The starting design was a 67-residue minibinder modelled against a mycothiol-dependent maleylpyruvate isomerase metal-binding domain-containing protein from Actinomycetes. It lay with its second and third helices across the target, and its C-terminal loop extended the interface.

Target sequence: MVGVTDPLALLRRAYGDLAGLLAGLPEHDAWTPSGCSGWTLLDLTQHLVYDAQRGLVALSTPEPGPPDTDAVGYWRAWQPAPGDDGVWRTLVVASAAEGFADLVGTYTATTRAVLVAADRVDPTDLVGTQGHVLTVADLLSSLTVETAVHHLDAVHRLDREGPASGPLAEVRRVLEGLHGGPLPTDWDDVTAALRATGRAPLTAGDRAALGPAAERLPLFG

Starting binder: MLTREEMEELVEEGTEEAQAELSKSFYGLYEAYKKTKGKDPKKAKEYLELVEFLLELYRENIEFKYF

Computed backbone of the complex, before any changes:
């Protein structure tokens, strides 16, 4: 599979679509269940702010190298630390917010800052995040994957448009890298994102097509 | 405003709707705390105690996909 040719353009599309979707929602939608079990849309939006802040900090954290991971390996190595209360911290901070519209405004501003920062650097430059060293291109892939998968979580109970095909294709590319081969060809990219990450169940046909590899799903974590 | 018992019942129910209602309770409790903290410290403390109870209930009973 050919790598991503314009990771900044993909991230710009992913951030723009999700920020625009959230900005268009009425306040009441803040209380809708998201596809992240236990989180409302308000909570998910707070998590999205944290992930965008991670990107901004990483873009300001140059590293000499060599890289120790890439766009695929980043997700394979990801583990919450023992005793990590990050999920609980997200709930508490979201609950203290000045309301949904204010939190969405923070997300919009933060993602714009990430895009500005990313435009100022070479995609082959090395940065540090979460104890890893990777290229800017691979960092931007991680942000795109996070954003597109959570875009699906944001619209989980809403009649709204999901992520664009470009960001979804990047999700599929990363998932197939983790899988070590193609995911079932009858899965469209939304289905691949949902089933390979455990957000939707595998069918009996899926298990037959995957064979023993079915036991390695879900892929993220 | 949910009671401790109602919070426990929602955790046991475990549906997406019950979990969303519990998360909304965090927001409601923080709003109540903010409205009372400079005016009624005893009541504000009661709201924070409910927040702590709800956090512990979540911590012990709910598994999240962190991503």
């Amino acid at each position: 599979m050919v790598g991503v040719t314009d990771p900044l353009a993909l991230l710009r599309r992913a951030y723009g679509d999700l920020a625009g979707l959230l900005a268009g929602l009425p306040e009441h939608d803040a209380w809708t269940p998201s596809g992240c079990s236990g989180w409302t849309l308000l909570d998910l939006t707070q998590h999205l702010v944290y992930d965008a802040q991670r990107g901004l900090v990483a873009l300001s954290t140059p590293e000499p190298g060599p890289p120790d991971t890439d766009a695929v390996g980043y997700w394979r190595a990801w583990q919450p630390a023992p005793g990590d209360d990050g999920v609980w911290r997200t709930l508490v901070v979201a609950s203290a917010a000045e309301g949904f519209a204010d939190l969405v405004g923070t997300y919009t501003a933060t993602t714009r800052a990430v895009l500005v920062a990313a435009d100022r650097v070479d995609p082959t430059d090395l940065v540090g995040t979460q104890g890893h060293v990777l290229t800017v291109a691979d960092l931007l892939s991680s942000l795109t994957v996070e954003t597109a998968v959570h875009h699906l979580d944001a619209v989980h109970r809403l009649d709204r448009e999901g992520p664009a095909s470009g960001p979804l294709a990047e999700v599929r590319r990363v998932l197939e890298g983790l899988h070590g081969g193609p995911l079932p060809t009858d899965w469209d990219d939304v289905t691949a994102a949902l089933r390979a990450t455990g957000r939707a169940p595998l069918t009996a046909g899926d298990r037959a097509a995957l064979g023993p590899a079915a036991e390695r799903l879900p892929l993220f974590g | 405003m949910l009671t401790r018992e109602e919070m426990e019942e929602l955790v046991e129910e475990g549906t997406e709707e019950a979990q969303a209602e519990l998360s909304k309770s965090f927001y409601g409790l923080y709003e109540a705390y903010k409205k009372t903290k400079g005016k009624d410290p005893k009541k504000a403390k009661e709201y924070l105690e409910l927040v702590e109870f709800l956090l512990e209930l979540y911590r012990e009973n709910i598994e999240f996909k962190y991503f």

Along binder helix 2, E16 and E17 formed salt bridges with target R157, while F26, Y27 and Y30 met a largely nonpolar surface that included target W31, L42, L91 and A96. Helix 3 covered target W88 and V92, and the loop residues F64, Y66 and F67 reached a region rich in tryptophan. All structures and binding effects described here were computed, and would need confirming by experiment.

## Trial 1: Y27→Q

Binder Y27, in helix 2, rested against target W31, L42 and S95. For Y27→Q, the model expected binding to fall, and the starting design remained the running best. The variant could not be placed reliably, but losing a broad aromatic surface was a plausible cause.

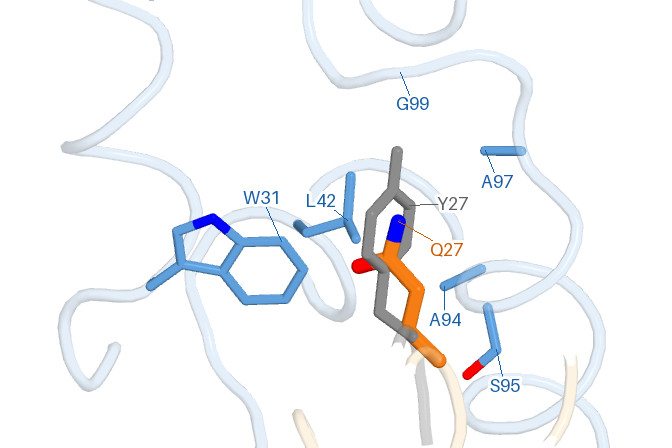
Y27→Q near target W31, L42 and S95, with the old side chain gray, the new one orange and target residues blue. Only one of the repeated predictions is pictured each time, with dashes for its possible hydrogen bonds; the text follows the consensus of the predictions, so the two can differ.

## Trial 2: K24→V

One turn earlier, binder K24 lay against target W31. What K24→V did, in the prediction, was reduce binding, and the swap was dropped. No dependable bound structure emerged. The long hydrocarbon stem of lysine may have covered the indole ring in a way that short, branched valine could not.

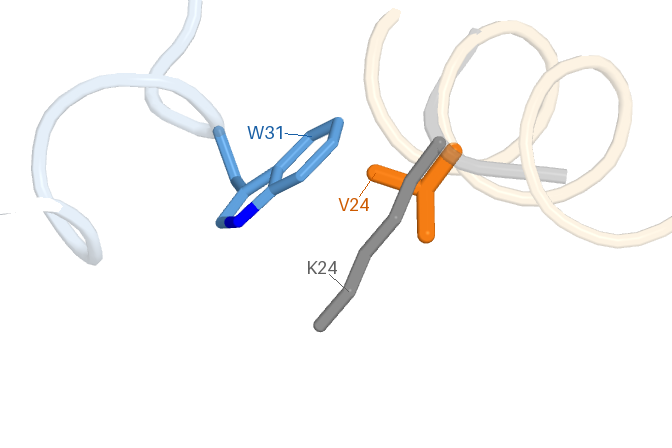
K24→V beside target W31.

## Trial 3: K24→Y

The same lysine, next to target W31, was exchanged for an aromatic residue. Following K24→Y, the complex was predicted to be less stable, so lysine stayed. The binding geometry was again uncertain. Since both valine and tyrosine fell short, the flexibility or charge of lysine may have mattered more than size.

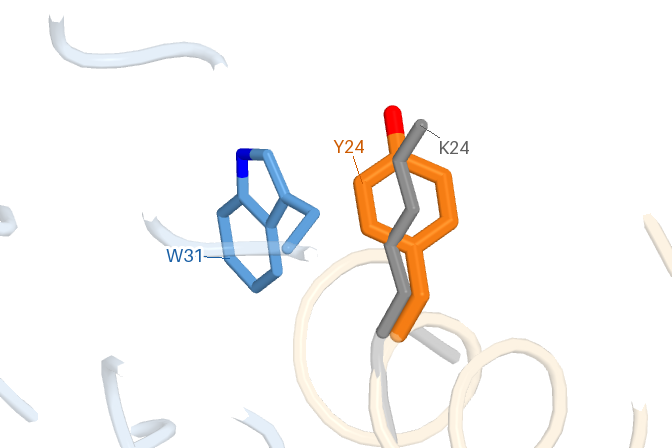
K24→Y beside target W31.

## Trial 4: E31→Q

Binder E31, in helix 2, only grazed target A97. When the binder carried E31→Q, its predicted affinity rose sharply, and this variant became the running best.

Q31 hydrogen-bonded to the backbone of target S95 and A97. Elsewhere, binder F26 gained contact with target V92, and binder K34 bonded to the backbone of target A96. An amide can donate hydrogen bonds to carbonyls where a carboxylate cannot, which probably let this end of the helix settle closer.

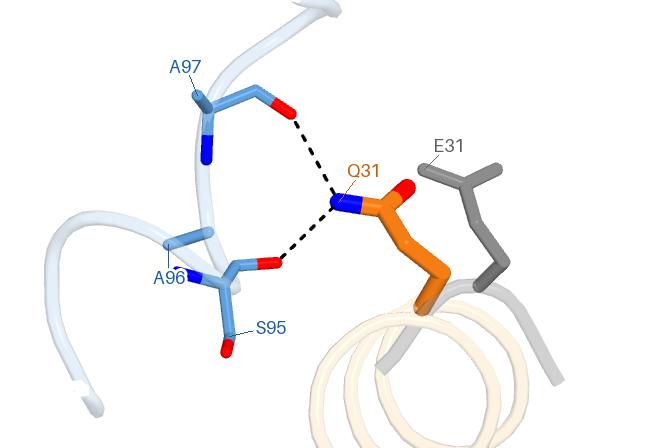
E31→Q alongside target S95, A96 and A97.

## Trial 5: A20→W

The methyl group of binder A20, in helix 2, sat against target P33. A20→W made computed binding deteriorate greatly versus the running best, and it was discarded. The model found no convincing way to seat the variant, perhaps because an indole needed more room than the site offered.

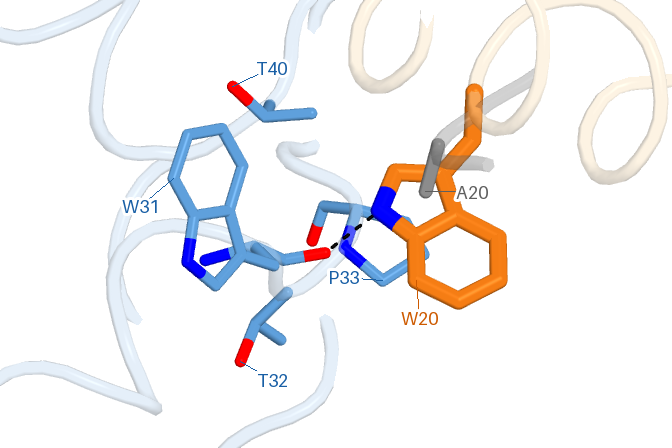
A20→W near target W31, T32, P33 and T40.

## Trial 6: A20→V

Valine was a smaller enlargement of the alanine facing target P33. With A20→V, the modelled association seemed to deteriorate severely, and alanine was retained. V20 still touched P33, so the contacts did not explain the loss. Together with the tryptophan result, it suggested a tight space, although valine's weaker preference for helices could have contributed.

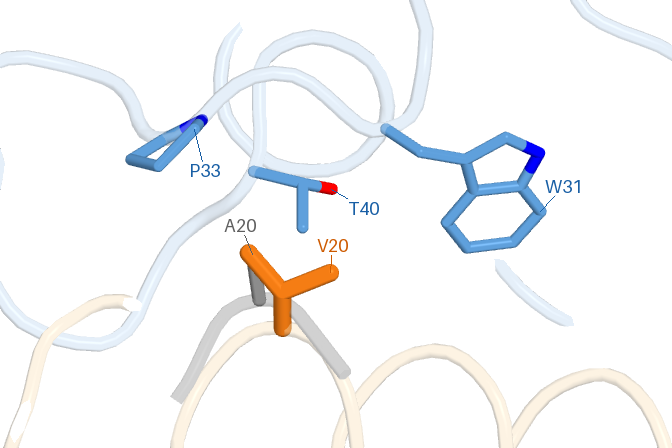
A20→V near target W31, P33 and T40.

## Trial 7: Y27→V

This swap put a small hydrophobic residue in place of the binder tyrosine that touched target W31, L42 and S95. For Y27→V, the model expected binding to fall steeply, and the running best stood.

V27 reached W31 and S95 but not L42. Binder Q31 also lost its bond to target A97, and binder K34 its links to target A96 and E98. The ring therefore appeared to support neighbouring polar contacts as well as its own.

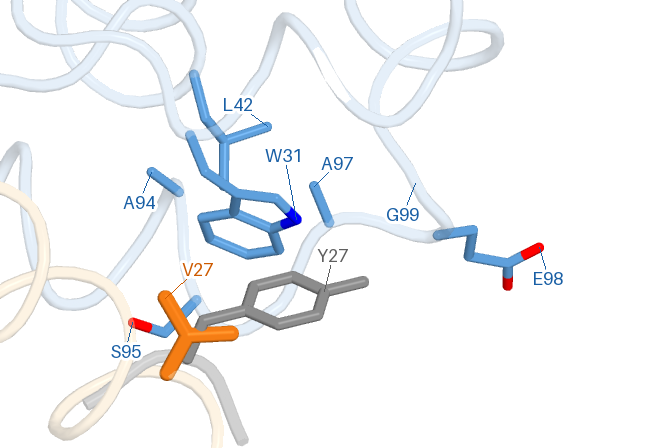
Y27→V among target W31, L42, S95, A97 and E98.

## Trial 8: K65→R

Binder K65, in the terminal loop, brushed target C36, S37 and G198. The predicted effect of K65→R was to leave binding much as it was, and the swap was not kept. R65 lay against target R199, where repulsion between like charges may have cancelled the benefit of added contact.

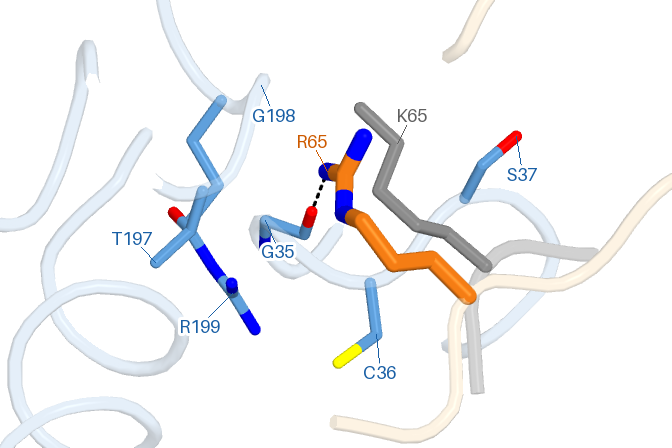
K65→R near target C36, S37, G198 and R199.

## Trial 9: K65→T

The same lysine, loosely placed by target C36, S37 and G198, gave way to a short, neutral residue. Following K65→T, the modelled complex was about equally stable, and lysine remained. T65 only skimmed S37. Both swaps suggested that this side chain contributed little.

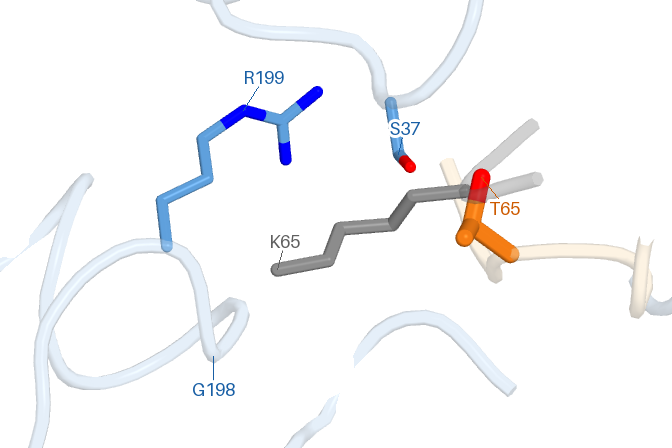
K65→T near target S37, G198 and R199.

## Trial 10: K34→V

Binder K34, in helix 2, hydrogen-bonded to the backbone of target A96 and formed a salt bridge with target E98. When the binder carried K34→V, its expected affinity held roughly steady, and the running best was unchanged. V34 made no lasting contact with the target. The lysine's interactions may have been worth little because water competed for them.

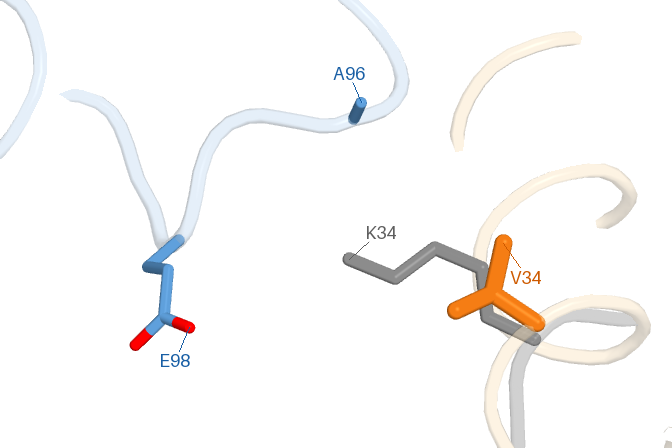
K34→V opposite target A96 and E98.

## Trial 11: V51→Y

Binder V51, in helix 3, had no persistent contact with the target. V51→Y improved predicted binding over the running best and was carried forward. Y51 hydrogen-bonded to target S95, while binder F26 lost its contact with that serine. The longer side chain probably bridged a gap that valine could not span.

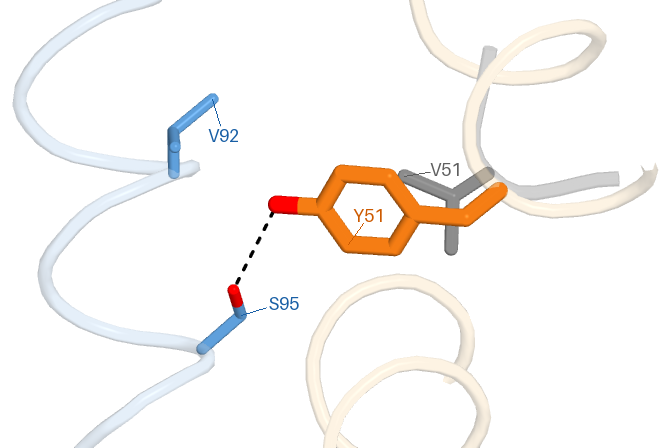
V51→Y near target V92 and S95.

## Trial 12: R59→E

In the running best, binder R59 of helix 3 leaned on target W88. With R59→E, the computed association seemed to hold, and the swap was not adopted. E59 also leaned on W88, which suggested that the sign of the charge mattered little here.

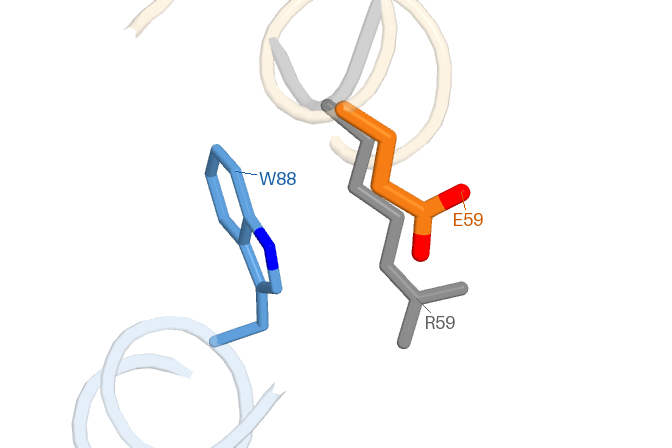
R59→E beside target W88.

## Trial 13: Y58→M

Binder Y58, also in helix 3, contacted target W88 and L91. For Y58→M, the model expected binding to rise substantially, and the variant became the running best.

M58 kept only the W88 contact, but binder F26 regained target S95 and binder Y27 now reached target A97. A slimmer, flexible side chain may have allowed helix 2 to seat more snugly, so that the benefit appeared away from the swap itself.

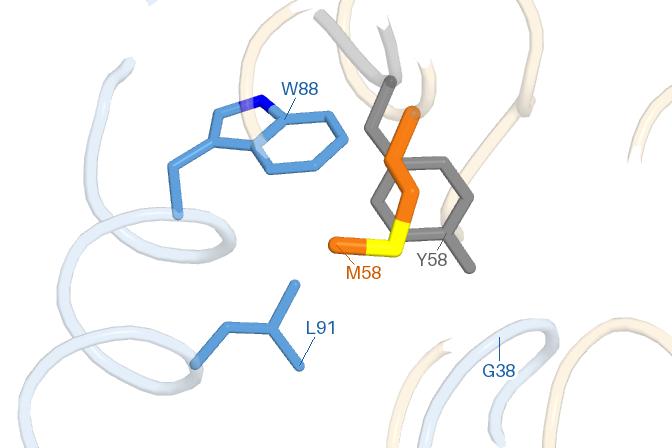
Y58→M near target G38, W88 and L91.

## Trial 14: Q31→N

Binder Q31 bonded to the backbone of target S95 and A97, and asparagine offered the same amide on a shorter stem. What Q31→N did was reduce predicted binding, so glutamine stayed. N31 scarcely reached S95, and binder Y27 lost a hydrogen bond to the backbone of target A97. The site apparently required reach as well as an amide.

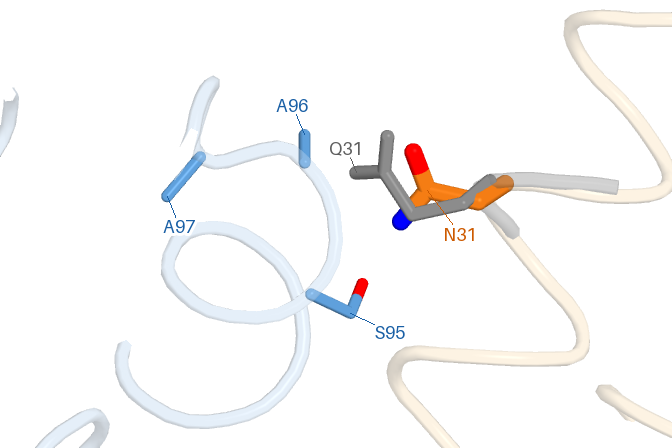
Q31→N alongside target S95, A96 and A97.

## Trial 15: E63→S

Binder E63, in the terminal loop, made only glancing contact with target S37. Following E63→S, the complex was computed to be about as stable as before, and the swap was set aside. S63 was similarly marginal, consistent with a position at the fringe of the interface.

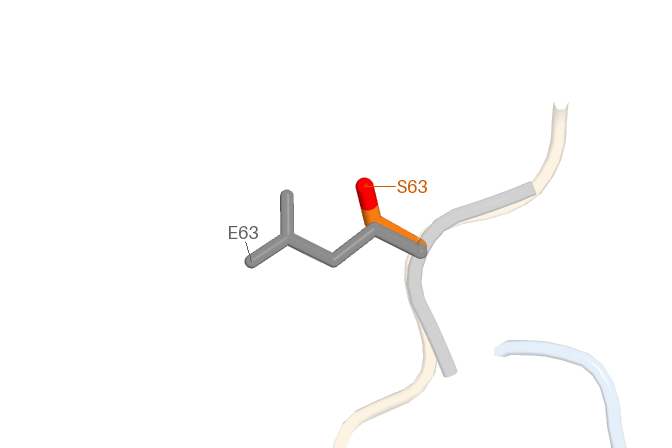
E63→S, with no target residue near enough to be drawn.

## Trial 16: Q19→A

Binder Q19, in helix 2, rested on target G38. When the binder carried Q19→A, its predicted affinity was essentially unchanged, and glutamine was retained. A19 hardly met G38, so the original contact was probably dispensable.

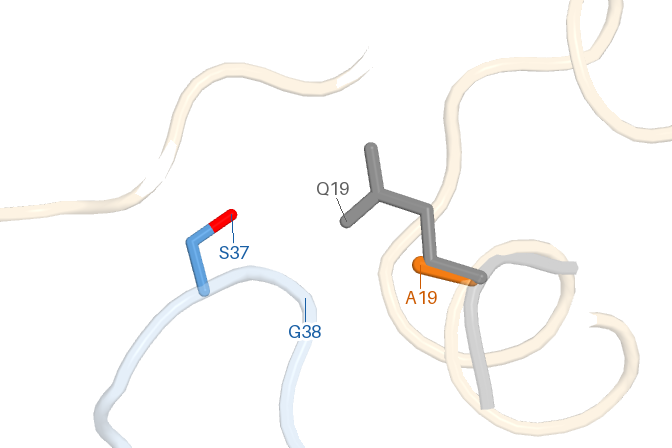
Q19→A near target S37 and G38.

## Trial 17: Y27→L

By this stage binder Y27 touched target W31, L42, S95 and A97, and hydrogen-bonded to the A97 backbone. With Y27→L, the modelled association seemed to deteriorate markedly, and the swap was rejected.

L27 retained only W31 and S95. Binder Q19 and F26 parted from target G38 and V92, respectively, and binder Q31 lost its bond to target S95. Given the glutamine and valine results, neither polarity nor hydrophobicity alone seemed able to replace tyrosine's long, flat, hydroxyl-tipped ring.

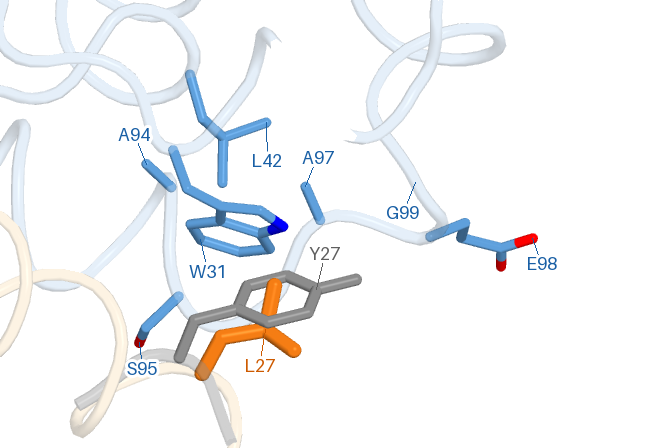
Y27→L among target W31, L42, S95 and A97.

## The resulting design and the target's preferences

The best design overall combined E31→Q, V51→Y and Y58→M. It was predicted to bind far better than the start, and its interface was modelled with confidence.

Final binder: MLTREEMEELVEEGTEEAQAELSKSFYGLYQAYKKTKGKDPKKAKEYLELYEFLLELMRENIEFKYF

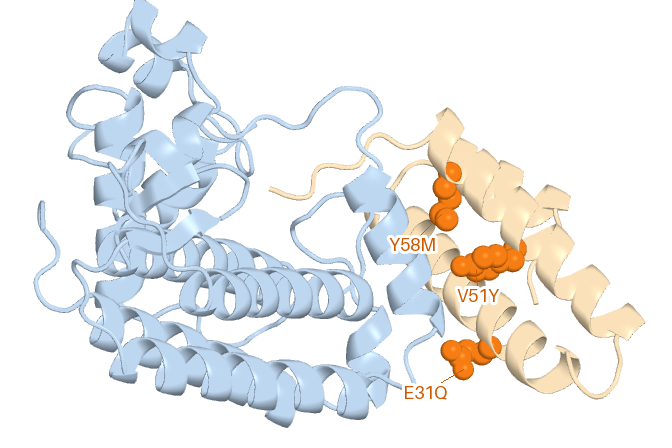
The final complex, with the target pale blue, the binder pale orange and the side chains that differ from the start as orange spheres.

The predictions favored a closely seated helix 2. That meant a small alanine at binder position 20 against target P33, lysine at 24 along target W31, tyrosine at 27 spanning target W31, L42 and A97, and glutamine at 31 to reach the backbone of target S95 and A97. On helix 3, they favored tyrosine at 51 for its bond to target S95, and flexible methionine over tyrosine at 58, beside target W88. The binder's acidic E16 and E17 and aromatic F26, Y30, F64, Y66 and F67 also lined the interface, but their importance went untested.

Binder positions 19, 34, 59, 63 and 65 tolerated the swaps tried without clear benefit. The predictions argued against added bulk at 20, valine or tyrosine at 24, smaller nonaromatic residues at 27, and an acid or a shorter amide at 31.